# A minibinder on the surface of HxlR

The surface covered by the binder was a largely nonpolar stretch of helices, rich in leucine and set with a methionine and a tryptophan, with charged residues at its margins and a long loop at one end. It belonged to the HTH-type transcriptional activator HxlR from Methanomicrobia. All structures and binding outcomes described here were inferred by computation, not measured.

Target sequence: MQKESKRCTMYEDDICLCSIEGIMGILSKKWALLIISAIGNNQKLRYNELEKKLDKISPKTLADRLKELENANIIKRESFAQIPPRVEYSLTKEGAELRDAVMPLIKWVSLKDAQR

Starting binder, 79 residues: SKELEEELEFLAENIGRAKRIIKNTKDFIDFLEEVKAQDDSPEIRMMIRAAKALLELVKRIKKRLERRYEETLKEYLAQ

Predicted complex (target, then binder):
């Protein structure tokens, strides 16, 4: 398949539709803002720590959202060579900028409920 | 020609992408309006303005891509 870069390339020089699609797909999903907030507040978190902080999230939903956020370059996943292997999630530079931009939403979602 | 076929494929792919962005951006704006109704702040108003501007930009891009698609298809079928 040789059409890799054209599928996600910029249109009108200033606009990358692929990047915009990624961001807007994330912002429209229930748990994404809470995940971004939890990681940002703690610099980095392991999967089990995220699960505990995001009470009532299903393991499947958490895994799906983490994969989506990683694919959109909002979070990064780091593996550490130890026994057993340790995996941690942190915000990328883009992820930190996104978190700052949507802070009012993060506050609203967090205050509306501990019911999530 | 092969060049025209490849251009049609590229245009169709990006028209689809634009449609998805429009849908998701509309959903995001609806959510932001709900937040504003509960907690009206300068920050939420700015976010709504930015999201609406993005929506209009992507709509313009989609229309331009559709026009190019129609023109390219007409060229392709004429050969």

The binder laid two helices across this surface. The first ran past target Leu17, Glu21 and Met24 to Leu105 and Trp108, and the second returned from target Pro104 to the loop bearing Tyr11, Glu12 and Ile15. Each variant was made from, and compared with, the parent sequence, meaning the best design up to that point.

1. Ile21Val left predicted binding about the same. In the middle of the binder's first helix, isoleucine had rested against target Leu17, Ile20 and Glu21. Valine, shorter by one carbon, kept the last two contacts, which suggested that a smaller branched side chain could fill this site adequately. The mutation was not kept.

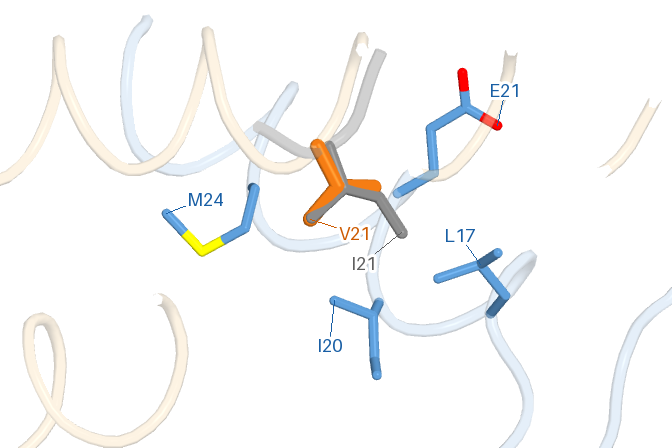
Ile21Val is shown with target Leu17, Ile20, Glu21 and Met24, with the old side chain gray, the new one orange and target residues blue. In every panel, a dashed line is a polar contact in that particular model; the discussion ignores those that don't recur across predictions.

2. Ile44Trp with Arg68Val, both in the second helix, made no appreciable difference to the ranking. Binder Ile44 had only grazed target Leu105, whereas tryptophan lay against Pro104, Leu105 and Trp108. Binder Met47 lost its own contact with Leu105, so one contact may have been traded for another. Position 68 made no lasting contact in either form. The parent sequence stood.

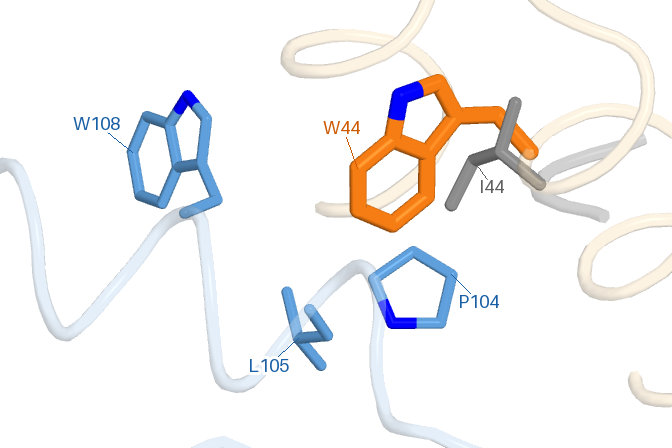
Ile44Trp is shown beside target Pro104, Leu105 and Trp108.

3. Ile21Met with Phe28Ile gave a far poorer predicted binder and was discarded. On the first helix, Ile21 had covered target Leu17, Ile20 and Glu21, and Phe28 had covered target Met24, Leu27 and Leu105. The variant could not be placed reliably on the target. Reshaping two central nonpolar side chains may have spoiled the fit, but neither could be blamed individually.

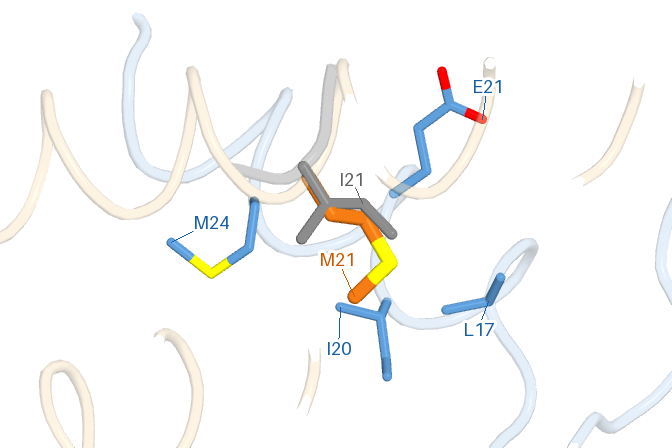
Ile21Met, with the variant laid onto the earlier design's pose, appears with target Leu17, Ile20, Glu21 and Met24.

4. The variant carrying Asn24Ser and Val35Ala ranked about level with the parent sequence. Both smaller first-helix residues retained their partners, serine meeting target Met24 and alanine target Trp108. Binder Glu34 gained a salt bridge to target Lys112, while binder Phe31 lost target Leu105. Neither site appeared to need its full bulk, and neither mutation was carried forward.

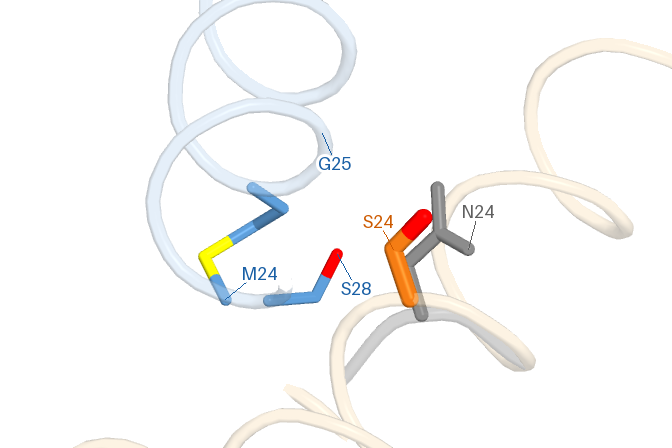
Asn24Ser is shown near target Met24, Gly25 and Ser28.

5. With Gln38Asp, predicted binding was stronger. At the end of the first helix, glutamine had scarcely reached target Trp108. Aspartate lay against that residue, formed a hydrogen bond with it and made a salt bridge to target Lys112. Binder Phe31 also gained contact with target Leu33. A carboxylate probably suited this edge because it could pair with both an indole NH and a lysine's positive charge. This variant became the parent sequence.

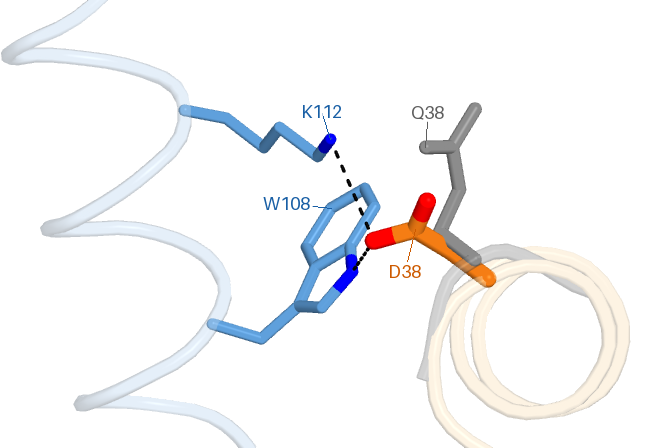
Gln38Asp is shown with target Trp108 and Lys112.

6. Phe31Asn with Asp38Lys ranked far lower. The ring of binder Phe31, on the first helix, had nestled among target Leu33, Leu105, Trp108 and Val109, whereas asparagine only brushed Ser28. Lysine kept none of the aspartate's contacts, plausibly because target Lys112 repelled it. A nonpolar anchor and an ion pair were thus lost together, and their separate costs were unknown. Both mutations were dropped.

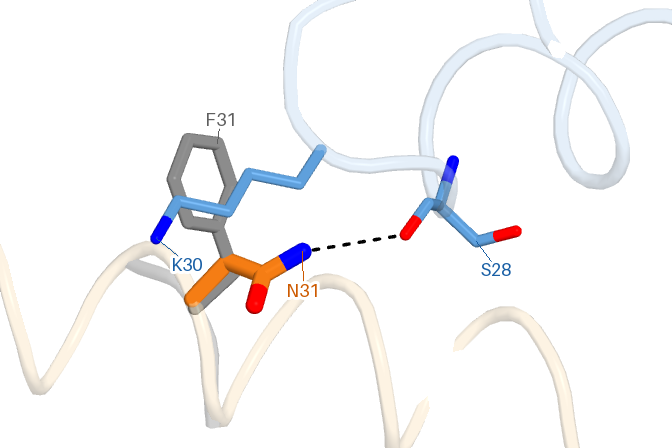
Phe31Asn, with the old binder laid onto the new pose, appears with target Ser28 and Lys30.

7. Predicted binding was far weaker for Asn24Asp with Asp38Lys. Binder Asp24 still touched target Met24 and added Ser28, but Lys38 gave up the hydrogen bond to target Trp108 and the salt bridge to Lys112. Because binder Phe31 was intact this time, suspicion of the charge reversal grew, although the new aspartate could also have contributed. The parent sequence was retained.

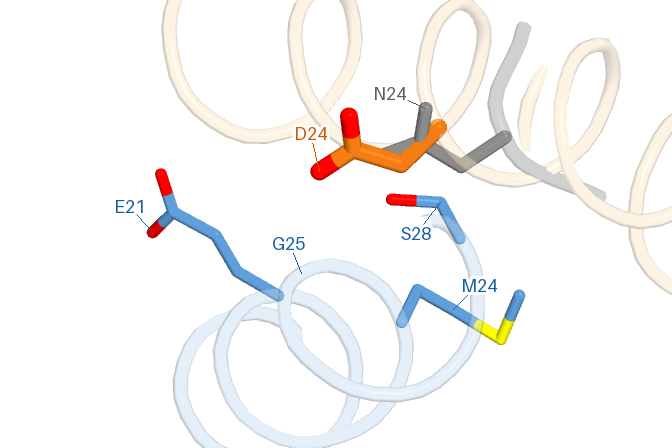
Asn24Asp is shown among target Glu21, Met24, Gly25 and Ser28.

8. Asn24Tyr with Phe31Asn made a poorer predicted binder. Tyrosine kept the contact with target Met24 and extended to Gly25. Binder Asn31 made only glancing contact with target Ser28 and Leu105, leaving the nonpolar cluster around Trp108 without the phenyl ring. That vacancy seemed the likelier cause, though it was not tested alone. The pair was set aside.

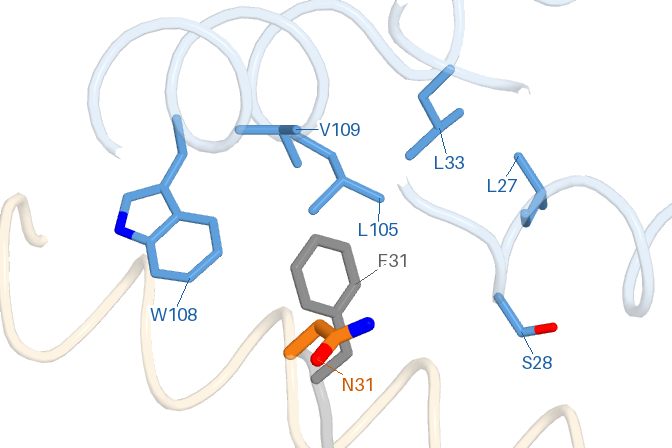
Phe31Asn is shown with target Leu27, Ser28, Leu33, Leu105, Trp108 and Val109.

9. Combining Phe31Gln and Asp38Ser sent the design far lower in rank. Binder Gln31 left the nonpolar cluster and formed hydrogen bonds to the backbone of target Ser28 and Lys30, while Ser38 held neither target Trp108 nor Lys112. Binder Leu32 and Met47 both lost target Leu105. The new polar contacts apparently could not repay the lost burial and charge pairing, and the variant was dropped.

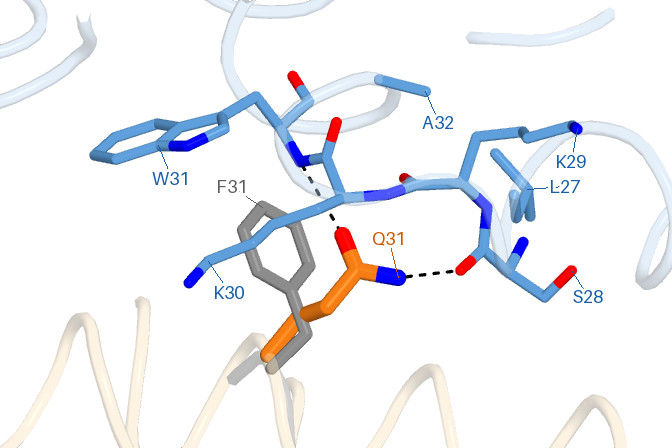
Phe31Gln, with the old binder laid onto the new pose, appears beside the target segment from Leu27 to Ala32.

10. Met47Ala alone made predicted binding far weaker. From the second helix, methionine had reached target Val102 and Leu105, but alanine touched only Leu105. The binder shifted, and its Phe31 came away from target Leu33, Leu105 and Trp108. A large nonpolar side chain at position 47 therefore seemed to help seat the neighbouring helix as well as its own. Methionine stayed.

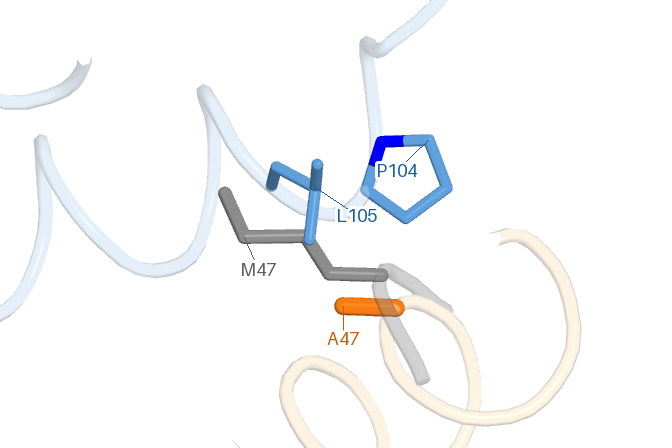
Met47Ala, with the old binder laid onto the new pose, appears with target Pro104 and Leu105.

11. Phe28Tyr with Leu57Arg was a better predicted binder. Tyrosine kept an aromatic ring against target Met24 and Leu27 but no longer met Leu105. On the second helix, arginine lay against target Ile15 as leucine had, and elsewhere binder Asn14 gained target Leu17. These contacts did not clearly explain the improvement, although a positive charge may have suited the loop carrying target Glu12 and Asp14. Both mutations joined Asp38 in the parent sequence.

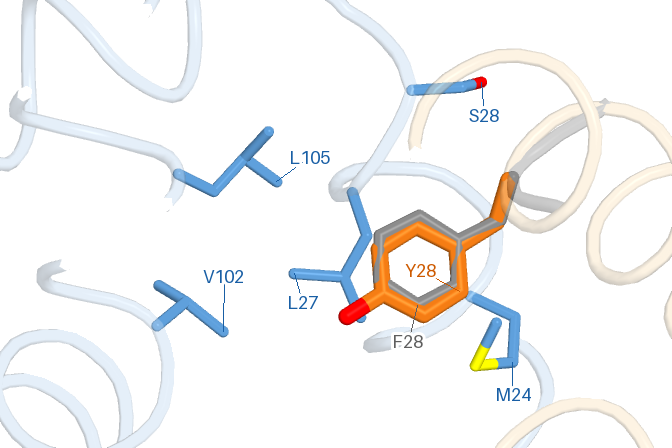
Phe28Tyr is shown with target Met24, Leu27, Ser28, Val102 and Leu105.

12. Thr25Met with Tyr28Val ranked far below the parent sequence. Methionine, like threonine before it, touched target Met24 from the first helix. Valine met target Leu27 and Ser28 but lost Met24, as did binder Leu54. As in variant 3, a β-branched residue had replaced the ring at position 28, which suggested a need for a broad aromatic face, though a second mutation was present each time. Neither change was kept.

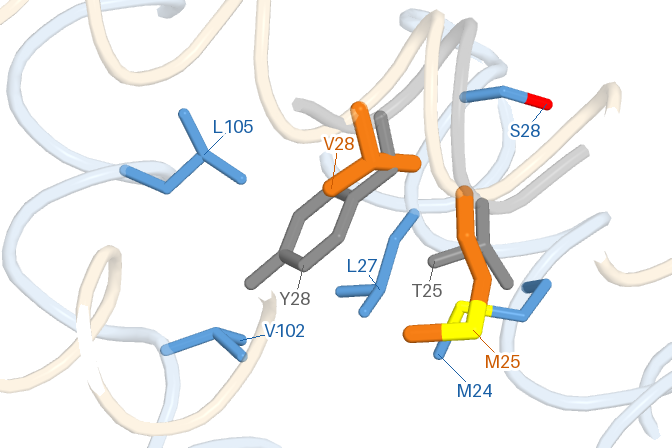
Tyr28Val and Thr25Met are shown with target Met24, Leu27, Ser28, Val102 and Leu105.

13. Glu13Asp and Ile21His together yielded a far poorer predicted binder. Early in the first helix, shortening Glu13 removed only a marginal contact with target Arg7. Histidine retained target Ile20 and Glu21 but lost Leu17, and binder Asn14 moved from target Leu17 to Thr9. Valine had lost Leu17 without penalty, so the polarity or shape of the imidazole was a more plausible cause than that missing contact. The parent sequence was unchanged.

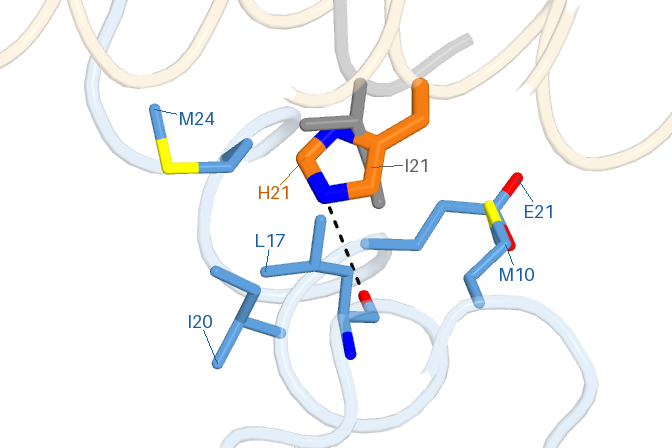
Ile21His is shown among target Met10, Leu17, Ile20, Glu21 and Met24.

14. On its own, Asn24Asp weakened predicted binding and was not kept. Asparagine had touched target Met24 and Gly25, while aspartate touched only Met24. The two side chains are nearly equal in size, and neutral serine had been tolerated in variant 4, so the cost probably came from holding a negative charge against a largely nonpolar patch.

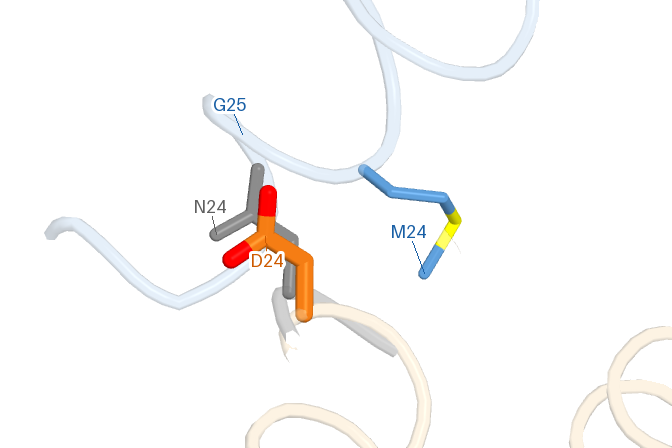
Asn24Asp is shown next to target Met24 and Gly25.

15. For Asp38Gln with Arg57Lys, predicted binding was far weaker. The restored glutamine still lay against target Trp108 but had no hydrogen bond to it, and a hydrogen bond replaced the salt bridge to target Lys112. Lysine preserved arginine's charge and its contact with target Ile15. The result agreed with the value of the carboxylate in variant 5, though losing the guanidinium group may have added to the cost. Asp38 and Arg57 remained in the binder.

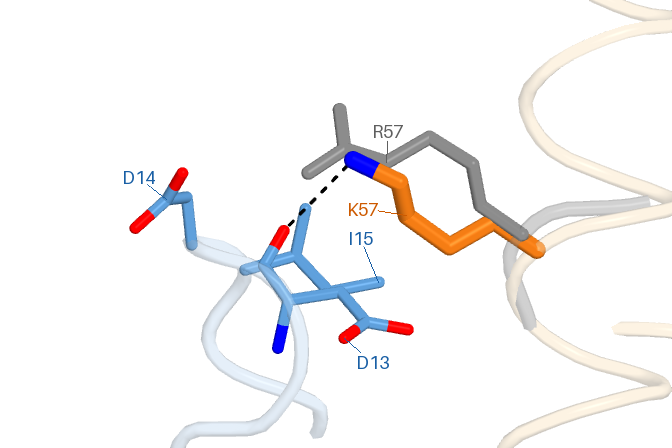
Arg57Lys is shown by target Asp13, Asp14 and Ile15.

16. Arg17Gln with Met47Leu ranked higher. On the first helix, glutamine exchanged arginine's salt bridge to target Glu21 for a hydrogen bond, keeping target Leu17 but not Cys18. Leucine covered target Val102 and Pro104 as methionine had, presumably supplying the bulk that alanine lacked. New hydrogen bonds linked binder Asn14 to target Tyr11 and, through backbone, binder Tyr28 to target Ser28. The gain could not be assigned to either mutation, and both entered the parent sequence.

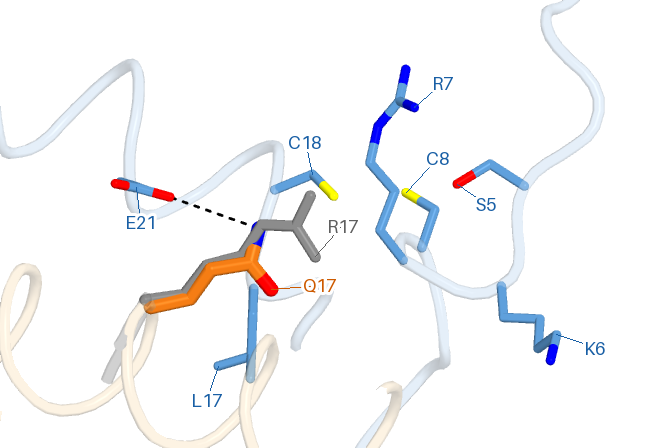
Arg17Gln is shown with target residues including Arg7, Leu17, Cys18 and Glu21.

17. Val35Ala alone left the ranking essentially unchanged. Alanine still met target Trp108, and binder Glu34 now touched that residue too, perhaps compensating for the missing methyl groups. The hydrogen bond from binder Tyr28 to target Ser28 and the contact of binder Leu47 with target Val102 disappeared at no evident cost. Valine was retained.

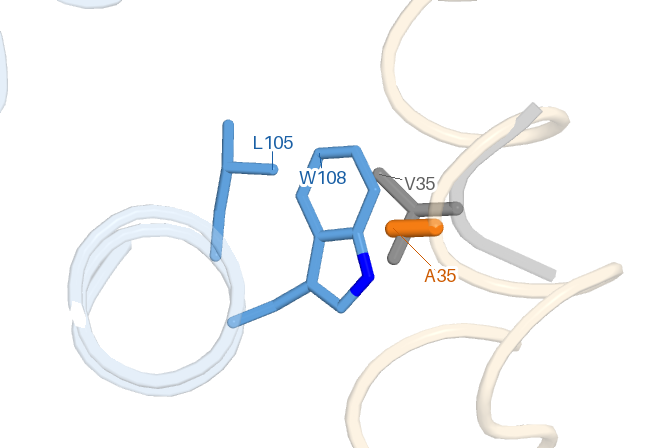
Val35Ala is shown with target Leu105 and Trp108.

18. Val35Ala with Met46Gln was about as good a predicted binder as the parent sequence. Alanine again touched target Trp108, with the same surrounding gains and losses as in variant 17. Binder position 46, on the second helix, had no persistent contact as either methionine or glutamine, which probably explained its tolerance. Neither mutation was adopted.

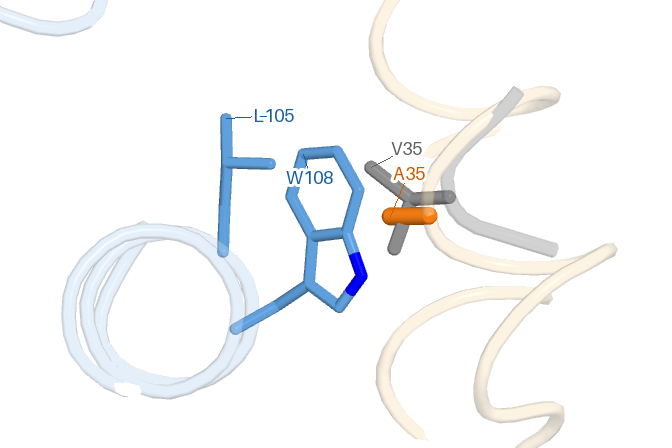
Val35Ala in this double variant is shown beside target Leu105 and Trp108.

The best design overall was variant 16, which carried Arg17Gln, Phe28Tyr, Gln38Asp, Met47Leu and Leu57Arg. It ranked far higher than the starting binder, and its interface was predicted with confidence.

Final sequence: SKELEEELEFLAENIGQAKRIIKNTKDYIDFLEEVKADDDSPEIRMLIRAAKALLERVKRIKKRLERRYEETLKEYLAQ

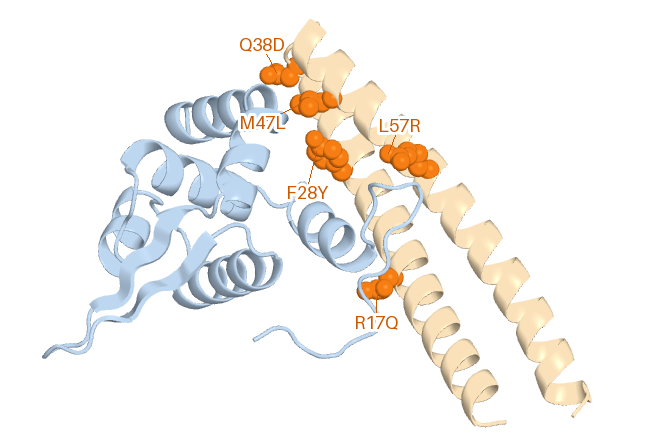
The whole final complex is shown with the target pale blue, the binder pale orange and the side chains that differ from the start as orange spheres.

The predictions favored a binder with a nonpolar centre and complementary charges at both ends. In the centre, they favored isoleucine or valine at binder position 21 against target Ile20, an aromatic ring at 28 over target Met24 and Leu27, and phenylalanine at 31 against target Leu105, Trp108 and Val109. Position 47 called for leucine or methionine beside target Val102 and Pro104. At one end, binder Asp38 paired with target Trp108 and Lys112, the only gain traced to a single mutation. At the other, binder Arg57 formed salt bridges with target Glu12 and Asp14 in the final model, and binder Arg60 also paired with Glu12. Binder Gln17 and Arg20 gave target Glu21 its polar partners.

The clearest things to avoid in the binder were alanine at 47 and aspartate at 24, each of which weakened predicted binding alone. Paired mutations also argued against methionine or histidine at 21, β-branched residues at 28, amides at 31, and lysine or a neutral residue in place of Asp38. Binder positions 35, 44, 46 and 68 tolerated the substitutions tried but offered no predicted gain.